User: Which surface does this minibinder cover? The target is a DUF4168 domain-containing protein from an unclassified Sphingomonas, possibly just one domain of it.

Target: MAMTKCLIGPAAAFSAVVWPAAIPAQDAPLNPSYSQRDIHQYASALFEILAVRRVADGRLKAAPAAERPLIQRQAQTAMTTILAKHGLDEASFNRITAEVQRRPALRRDVRQQVMREGVGF

Starting binder: MSSFSSSNFSSFYDKAIEVAYEILKDELKEALKSNSKSYPEFVAVLKELFPDEIDELLEEEED

Modelled complex:
Amino acid sequence: MAMTKCLIGPAAAFSAVVWPAAIPAQDAPLNPSYSQRDIHQYASALFEILAVRRVADGRLKAAPAAERPLIQRQAQTAMTTILAKHGLDEASFNRITAEVQRRPALRRDVRQQVMREGVGF
Amino acid sequence: MSSFSSSNFSSFYDKAIEVAYEILKDELKEALKSNSKSYPEFVAVLKELFPDEIDELLEEEED
Repeated sequence: MAMTKCLIGPAAAFSAVVWPAAIPAQDAPLNPSYSQRDIHQYASALFEILAVRRVADGRLKAAPAAERPLIQRQAQTAMTTILAKHGLDEASFNRITAEVQRRPALRRDVRQQVMREGVGF
Repeated sequence: MSSFSSSNFSSFYDKAIEVAYEILKDELKEALKSNSKSYPEFVAVLKELFPDEIDELLEEEED
């Protein structure tokens, strides 16, 4: 009976990949999955934050040291407002950023979204 | 009123900015390799967002 249980229809070895409807033991999304809307909101927020950061960097470079804390607070407030506008907060934004850095497939999805939004890329 | 965001805010956004730049740099290089007709528009966006860095990047692309 050892391998006898092959069943009659072993043929199936299913295995074939089992047919399995492909629901093998694994869930495709080992990591949190992000919807197209999530990726869209992240990419849009990212570019708005880039613009704020560049303006703030220019101000910090030109400002006396005593004014830097105000410039940083103003930039931080603008960035937080941008996140909220896109349904994000710092924790979720930074989590997606970290995932983009370590997950090539997610990075490609974000990149494709950038191409769709950036001015007709 | 101001204490919430004074910590580490530059650390969070600096990493995000680095990631965005790397993504856009990779796209620029791919657009150049594929002879994409969108390349000039992509360069214009990069010039708006990273004006100092894009000049160096364009020099690399010429090589």

Model: It covers a mostly helical surface, where the target's nonpolar L46, F47, L50, F93 and V114 lie among charged residues such as R53, R54, E90 and R111. The binder's first helix supplies most of the contacts. Every structure and binding outcome here is a computer prediction, not a measurement.

User: The first trial makes V19S and A20F in the binder's first helix. How does it fare?

Model: Predicted binding is about unchanged. In the parent sequence, meaning the best design so far, V19 touches the target's Q101 and A20 meets its L46 and L50. The variant cannot be placed reliably, so the fit of the smaller serine and bulkier phenylalanine is unknown. Neither substitution is kept.

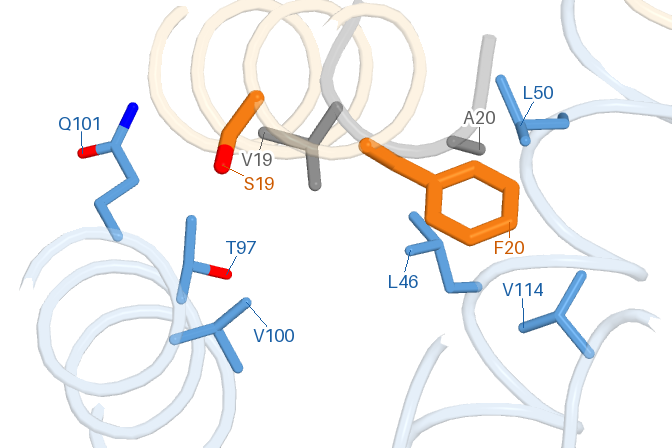
A20F and V19S near the target's L46, L50 and Q101, with old side chains gray, new ones orange and target residues blue. Only one of the repeated predictions is pictured each time, with dashes for its possible hydrogen bonds; the text counts only contacts that most of the models share.

User: What about I23V in the first helix with L49F in the second?

Model: They come out level in the prediction. Valine keeps isoleucine's contact with the target's R111 but loses R107, while phenylalanine extends leucine's reach from the target's F47 to L50, A51 and R54. The effects may cancel, or both may be small. The parent sequence stays.

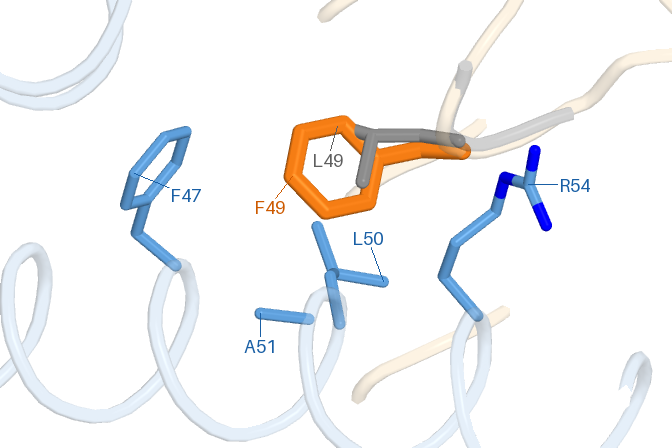
L49F beside the target's F47, L50, A51 and R54, with the old binder laid onto the new pose.

User: And E27Y, in the first helix?

Model: It underperforms in silico and is dropped. The binder's E27 forms a salt bridge with the target's R111. The variant's pose is uncertain, but neutral tyrosine cannot supply that charge pairing, which probably explains the loss.

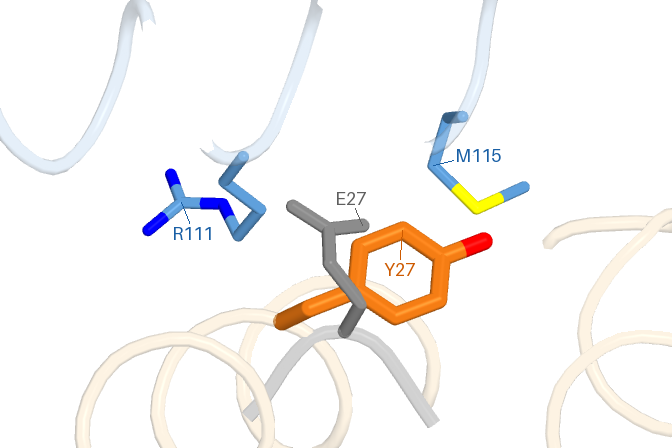
E27Y near the target's R111 and M115.

User: How do L24K in the first helix and P51I in the third do?

Model: The pair is a predicted loss. The binder's L24 rests against the target's V114, and its P51 against R54. Putting a charge on a nonpolar contact could be costly, as could replacing a rigid proline at a helix start. With no dependable pose, neither can be singled out.

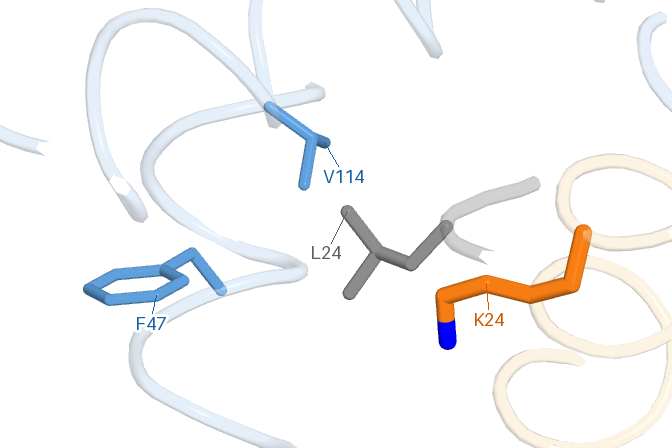
L24K near the target's F47 and V114.

User: Suppose the binder takes A20Y and P51Y.

Model: That makes a poorer predicted binder, with unclear placement. Tyrosine may crowd the target's L46 and L50, which the alanine touches. However, phenylalanine there brought no net loss alongside V19S, so bulk alone is a doubtful explanation. The hydroxyl or the missing proline could matter instead.

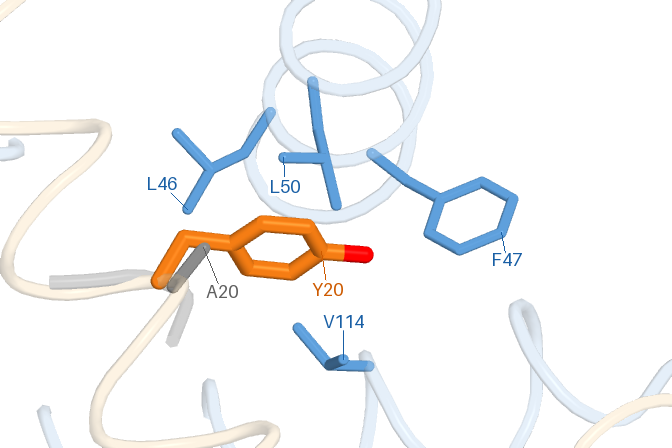
A20Y among the target's L46, F47, L50 and V114.

User: What if V19S is paired with V45A, in the second helix?

Model: It comes out behind in the prediction, and its pose is unresolved. Both side chains shrink, plausibly weakening the binder's contacts with the target's Q101 and, from position 45, with V119 and F121. The earlier tie involving V19S casts suspicion on V45A without isolating it.

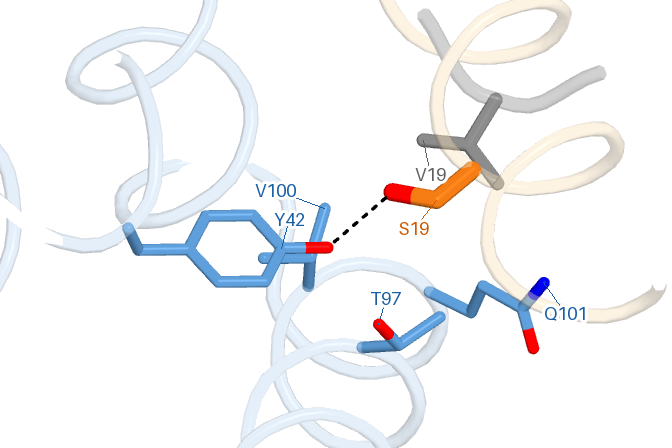
V19S near the target's T97, V100 and Q101.

User: And Y13N with I23G, both in the first helix?

Model: This variant is less likely to bind, by the model. The binder's Y13 lies against the target's Q76 and M79 and hydrogen-bonds to E90, while its I23 meets R107 and R111. No trustworthy pose emerges, but both substitutions remove nonpolar surface, and glycine tends to destabilize helices. The starting sequence remains the parent.

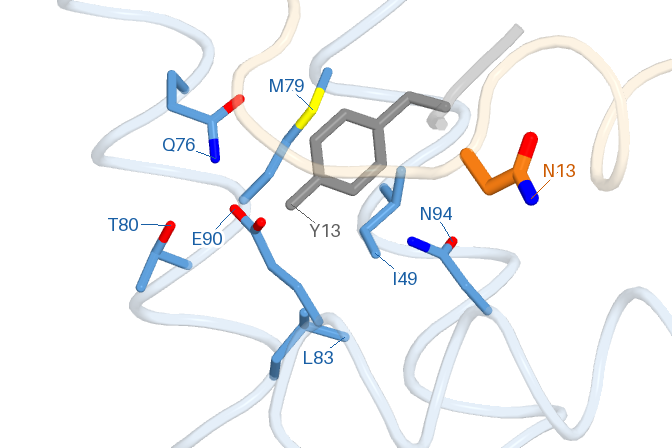
Y13N near the target's Q76, M79 and E90, with the variant laid onto the earlier pose.

User: What do F9W in the opening loop and F12S in the first helix do?

Model: Together they give a predicted gain and form the new parent sequence. The binder's F9 touched the target's Q72, A75 and M79. Tryptophan trades M79 for R53 and L60 and hydrogen-bonds to D57, something phenylalanine's ring cannot do. Where F12 leaned on the target's E90 and N94, serine hydrogen-bonds to Q76 and E90, which seems to suit this polar patch. The pose also shifts, bringing the binder's Y21 against the target's L50 and breaking the bond from Y13 to the target's E90. Neither substitution can claim the credit alone.

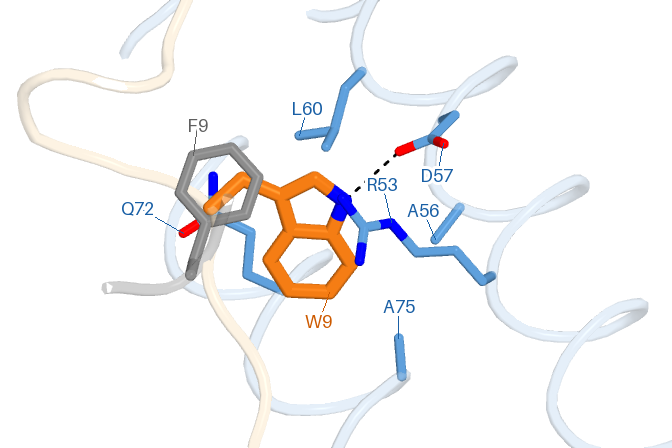
F9W beside the target's R53, D57, L60, Q72 and A75, with the old binder laid onto the new pose.

User: Next are M1W and W9D, both in that loop.

Model: They underperform in silico and are discarded. The binder's M1 has no lasting target contact, whereas aspartate gives up W9's ring and could repel the target's D57. That is tentative, since two residues change and the new pose is unreliable.

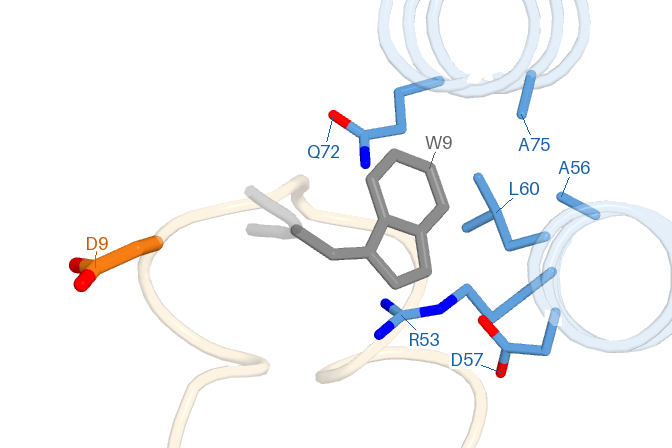
W9D near the target's R53, D57 and L60, with the variant laid onto the earlier pose.

User: And W9Q by itself?

Model: It also falls behind in the prediction, with no settled pose. Glutamine can donate a hydrogen bond but lacks a broad ring to lay against the target's R53, L60 and A75. This parent sequence appears to rely on that surface, and W9 stays.

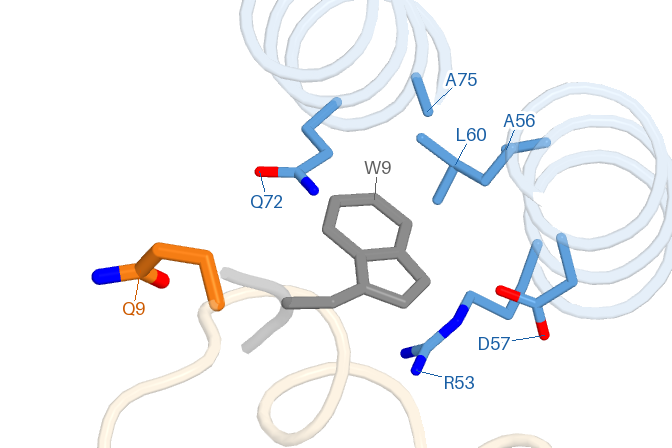
W9Q near the target's R53, D57, L60 and A75, with the variant laid onto the earlier pose.

User: How does Y13L fare in the first helix?

Model: It is a better predicted binder and becomes the parent sequence. Leucine retains tyrosine's contacts with the target's L83, E90 and F93, giving up Q76, M79 and a hydrogen bond to T80. The pose shifts again: the binder's I17 reaches the target's F93, and its D14 swaps a salt bridge with R53 for a hydrogen bond to Q76. A compact nonpolar side chain may let the helix seat better.

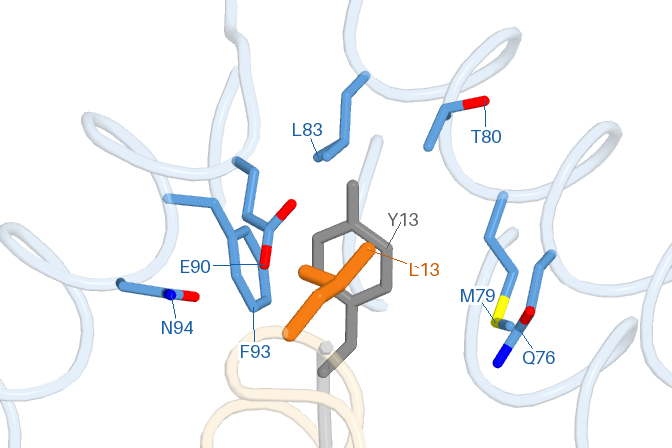
Y13L beside the target's Q76, M79, T80, L83, E90 and F93.

User: What happens with N8T and W9D in the loop now?

Model: Predicted binding hardly moves, and the parent sequence is retained. The binder loses N8's backbone hydrogen bond to the target's Q72, all of W9's contacts and D14's bond to Q76. These losses do not explain a tie. Perhaps the design depends less on the loop once it carries L13.

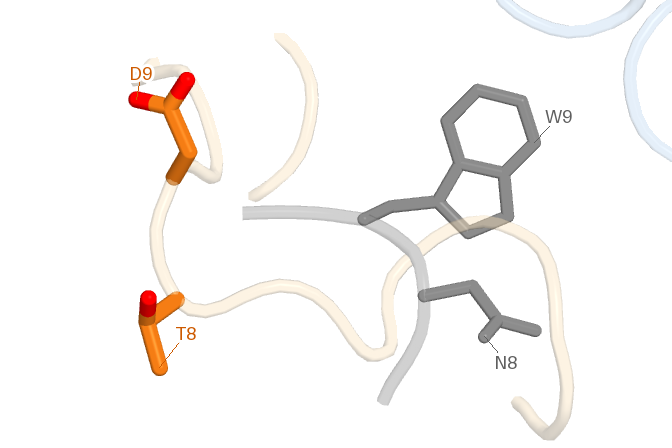
W9D and N8T, with the old binder laid onto the new pose and no target residue close enough to draw.

User: What about E48K, in the second helix?

Model: It is a draw in silico, so it is not adopted. Like glutamate, lysine touches the target's F47, and it adds a hydrogen bond to the backbone of G118. An exposed bond may earn little because it competes with water.

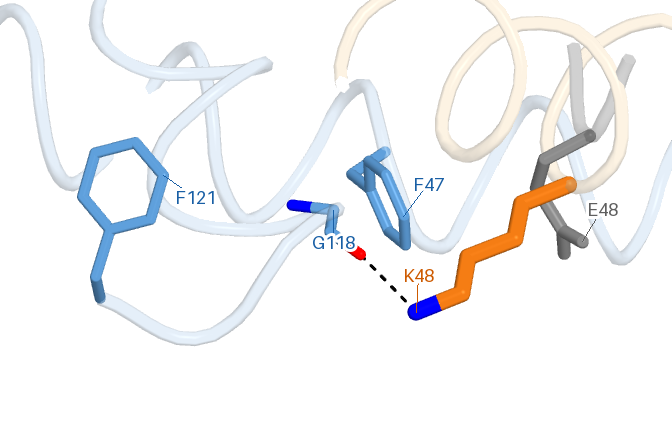
E48K near the target's F47, G118 and F121.

User: And E41I, in the same helix?

Model: That is a large predicted loss. The binder's E41 touches the target's V119, which might seem to invite isoleucine, so the contact does not explain the result, and the variant's pose is uncertain. Glutamate's charge or its greater helix preference may matter.

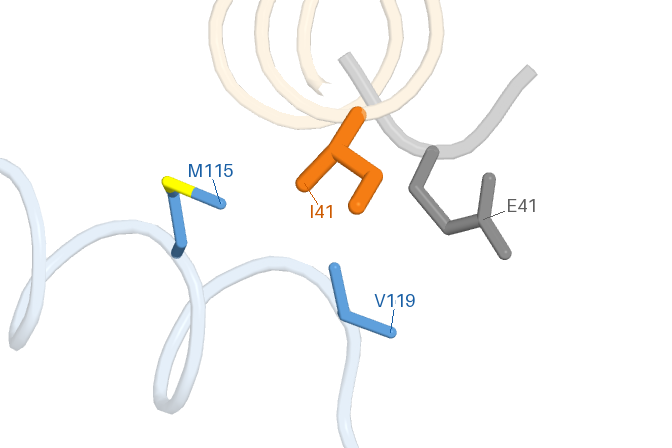
E41I near the target's M115 and V119.

User: How about S12Q, in the first helix?

Model: It comes out far behind in the prediction. The binder's S12 only grazes the target's E90 and N94. There is no reliable pose to inspect, but glutamine may be too long for the way the helix now sits, although the starting pose accommodated phenylalanine.

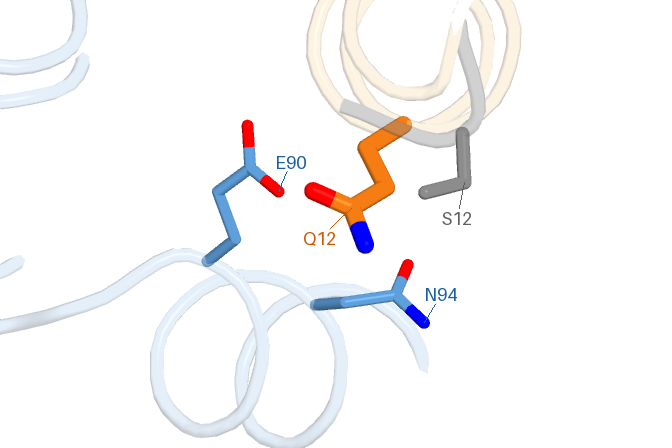
S12Q near the target's E90 and N94.

User: And L28M, further along that helix?

Model: The prediction is essentially unchanged. Methionine meets the target's R111 and M115 just as leucine does, though the binder's V19 loses touch with the target's Q101. Either nonpolar side chain seems adequate, and leucine stays.

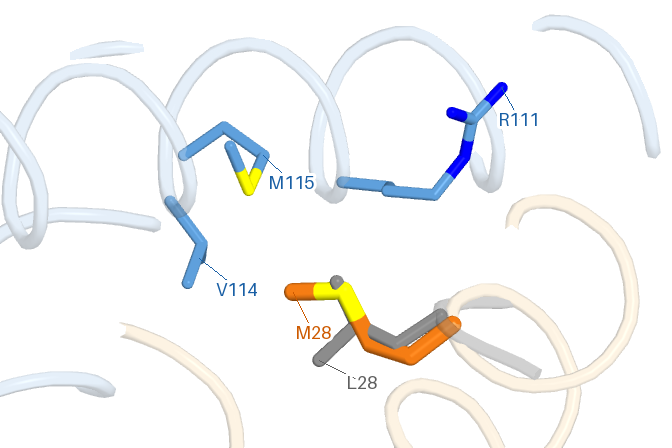
L28M beside the target's R111, V114 and M115.

User: What does E48K do together with E53D, in the third helix?

Model: The pair outperforms the parent sequence in silico by a wide margin and is kept. The binder's position 48 leaves the target's F47: lysine lies against F121 and hydrogen-bonds to the backbones of G118 and F121, while its own backbone bonds to R54. Elsewhere, the binder's A20, L24 and S38 gain the target's F93, L46 and M115 respectively, while its L13 and A16 lose some contacts. Neither glutamate nor aspartate at binder position 53 holds a steady contact. Since E48K alone was neutral, E53D may act indirectly or only in combination, but it is untested alone.

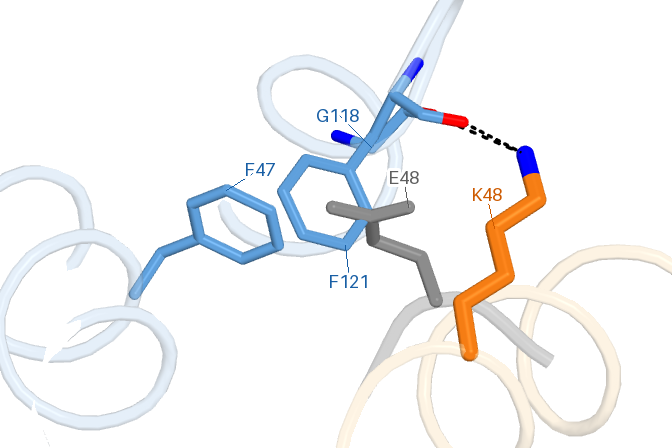
E48K near the target's F47, G118 and F121.

User: Which design is best overall?

Model: That one, carrying F9W, F12S, Y13L, E48K and E53D. It is a far better predicted binder than the start, with a confidently modelled interface.

Final binder: MSSFSSSNWSSSLDKAIEVAYEILKDELKEALKSNSKSYPEFVAVLKKLFPDDIDELLEEEED

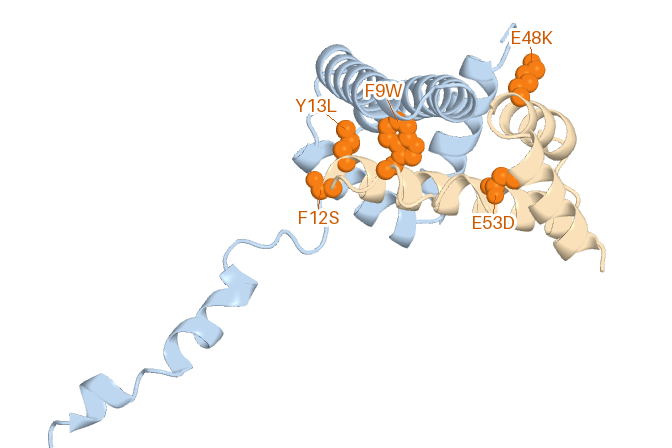
The whole final complex, with the target pale blue, the binder pale orange and side chains that differ from the start as orange spheres.

User: So what does this target want from a binder?

Model: The predictions favor a nonpolar core with polar partners around it. The binder's L13, A16, A20, Y21, L24 and L49 cover the target's L83, F93, L46, V114, L50 and F47, although among these only leucine at 13 is supported by a single substitution.

Around that core, they favor a small polar residue at binder position 12 beside the target's E90, an acid at 27 for its R107 and R111, glutamate at 41, and lysine at 48 by its G118 and F121 when accompanied by the binder's D53. Tryptophan at 9 suits the target's R53, D57 and L60 patch, but seems less necessary in a design with L13.

The clearest binder substitutions to avoid are S12Q and E41I, followed by E27Y and, with tyrosine still at 13, W9Q. Charge at 24, glycine at 23, alanine at 45 and replacing P51 are suspect, but their predicted losses come only in pairs.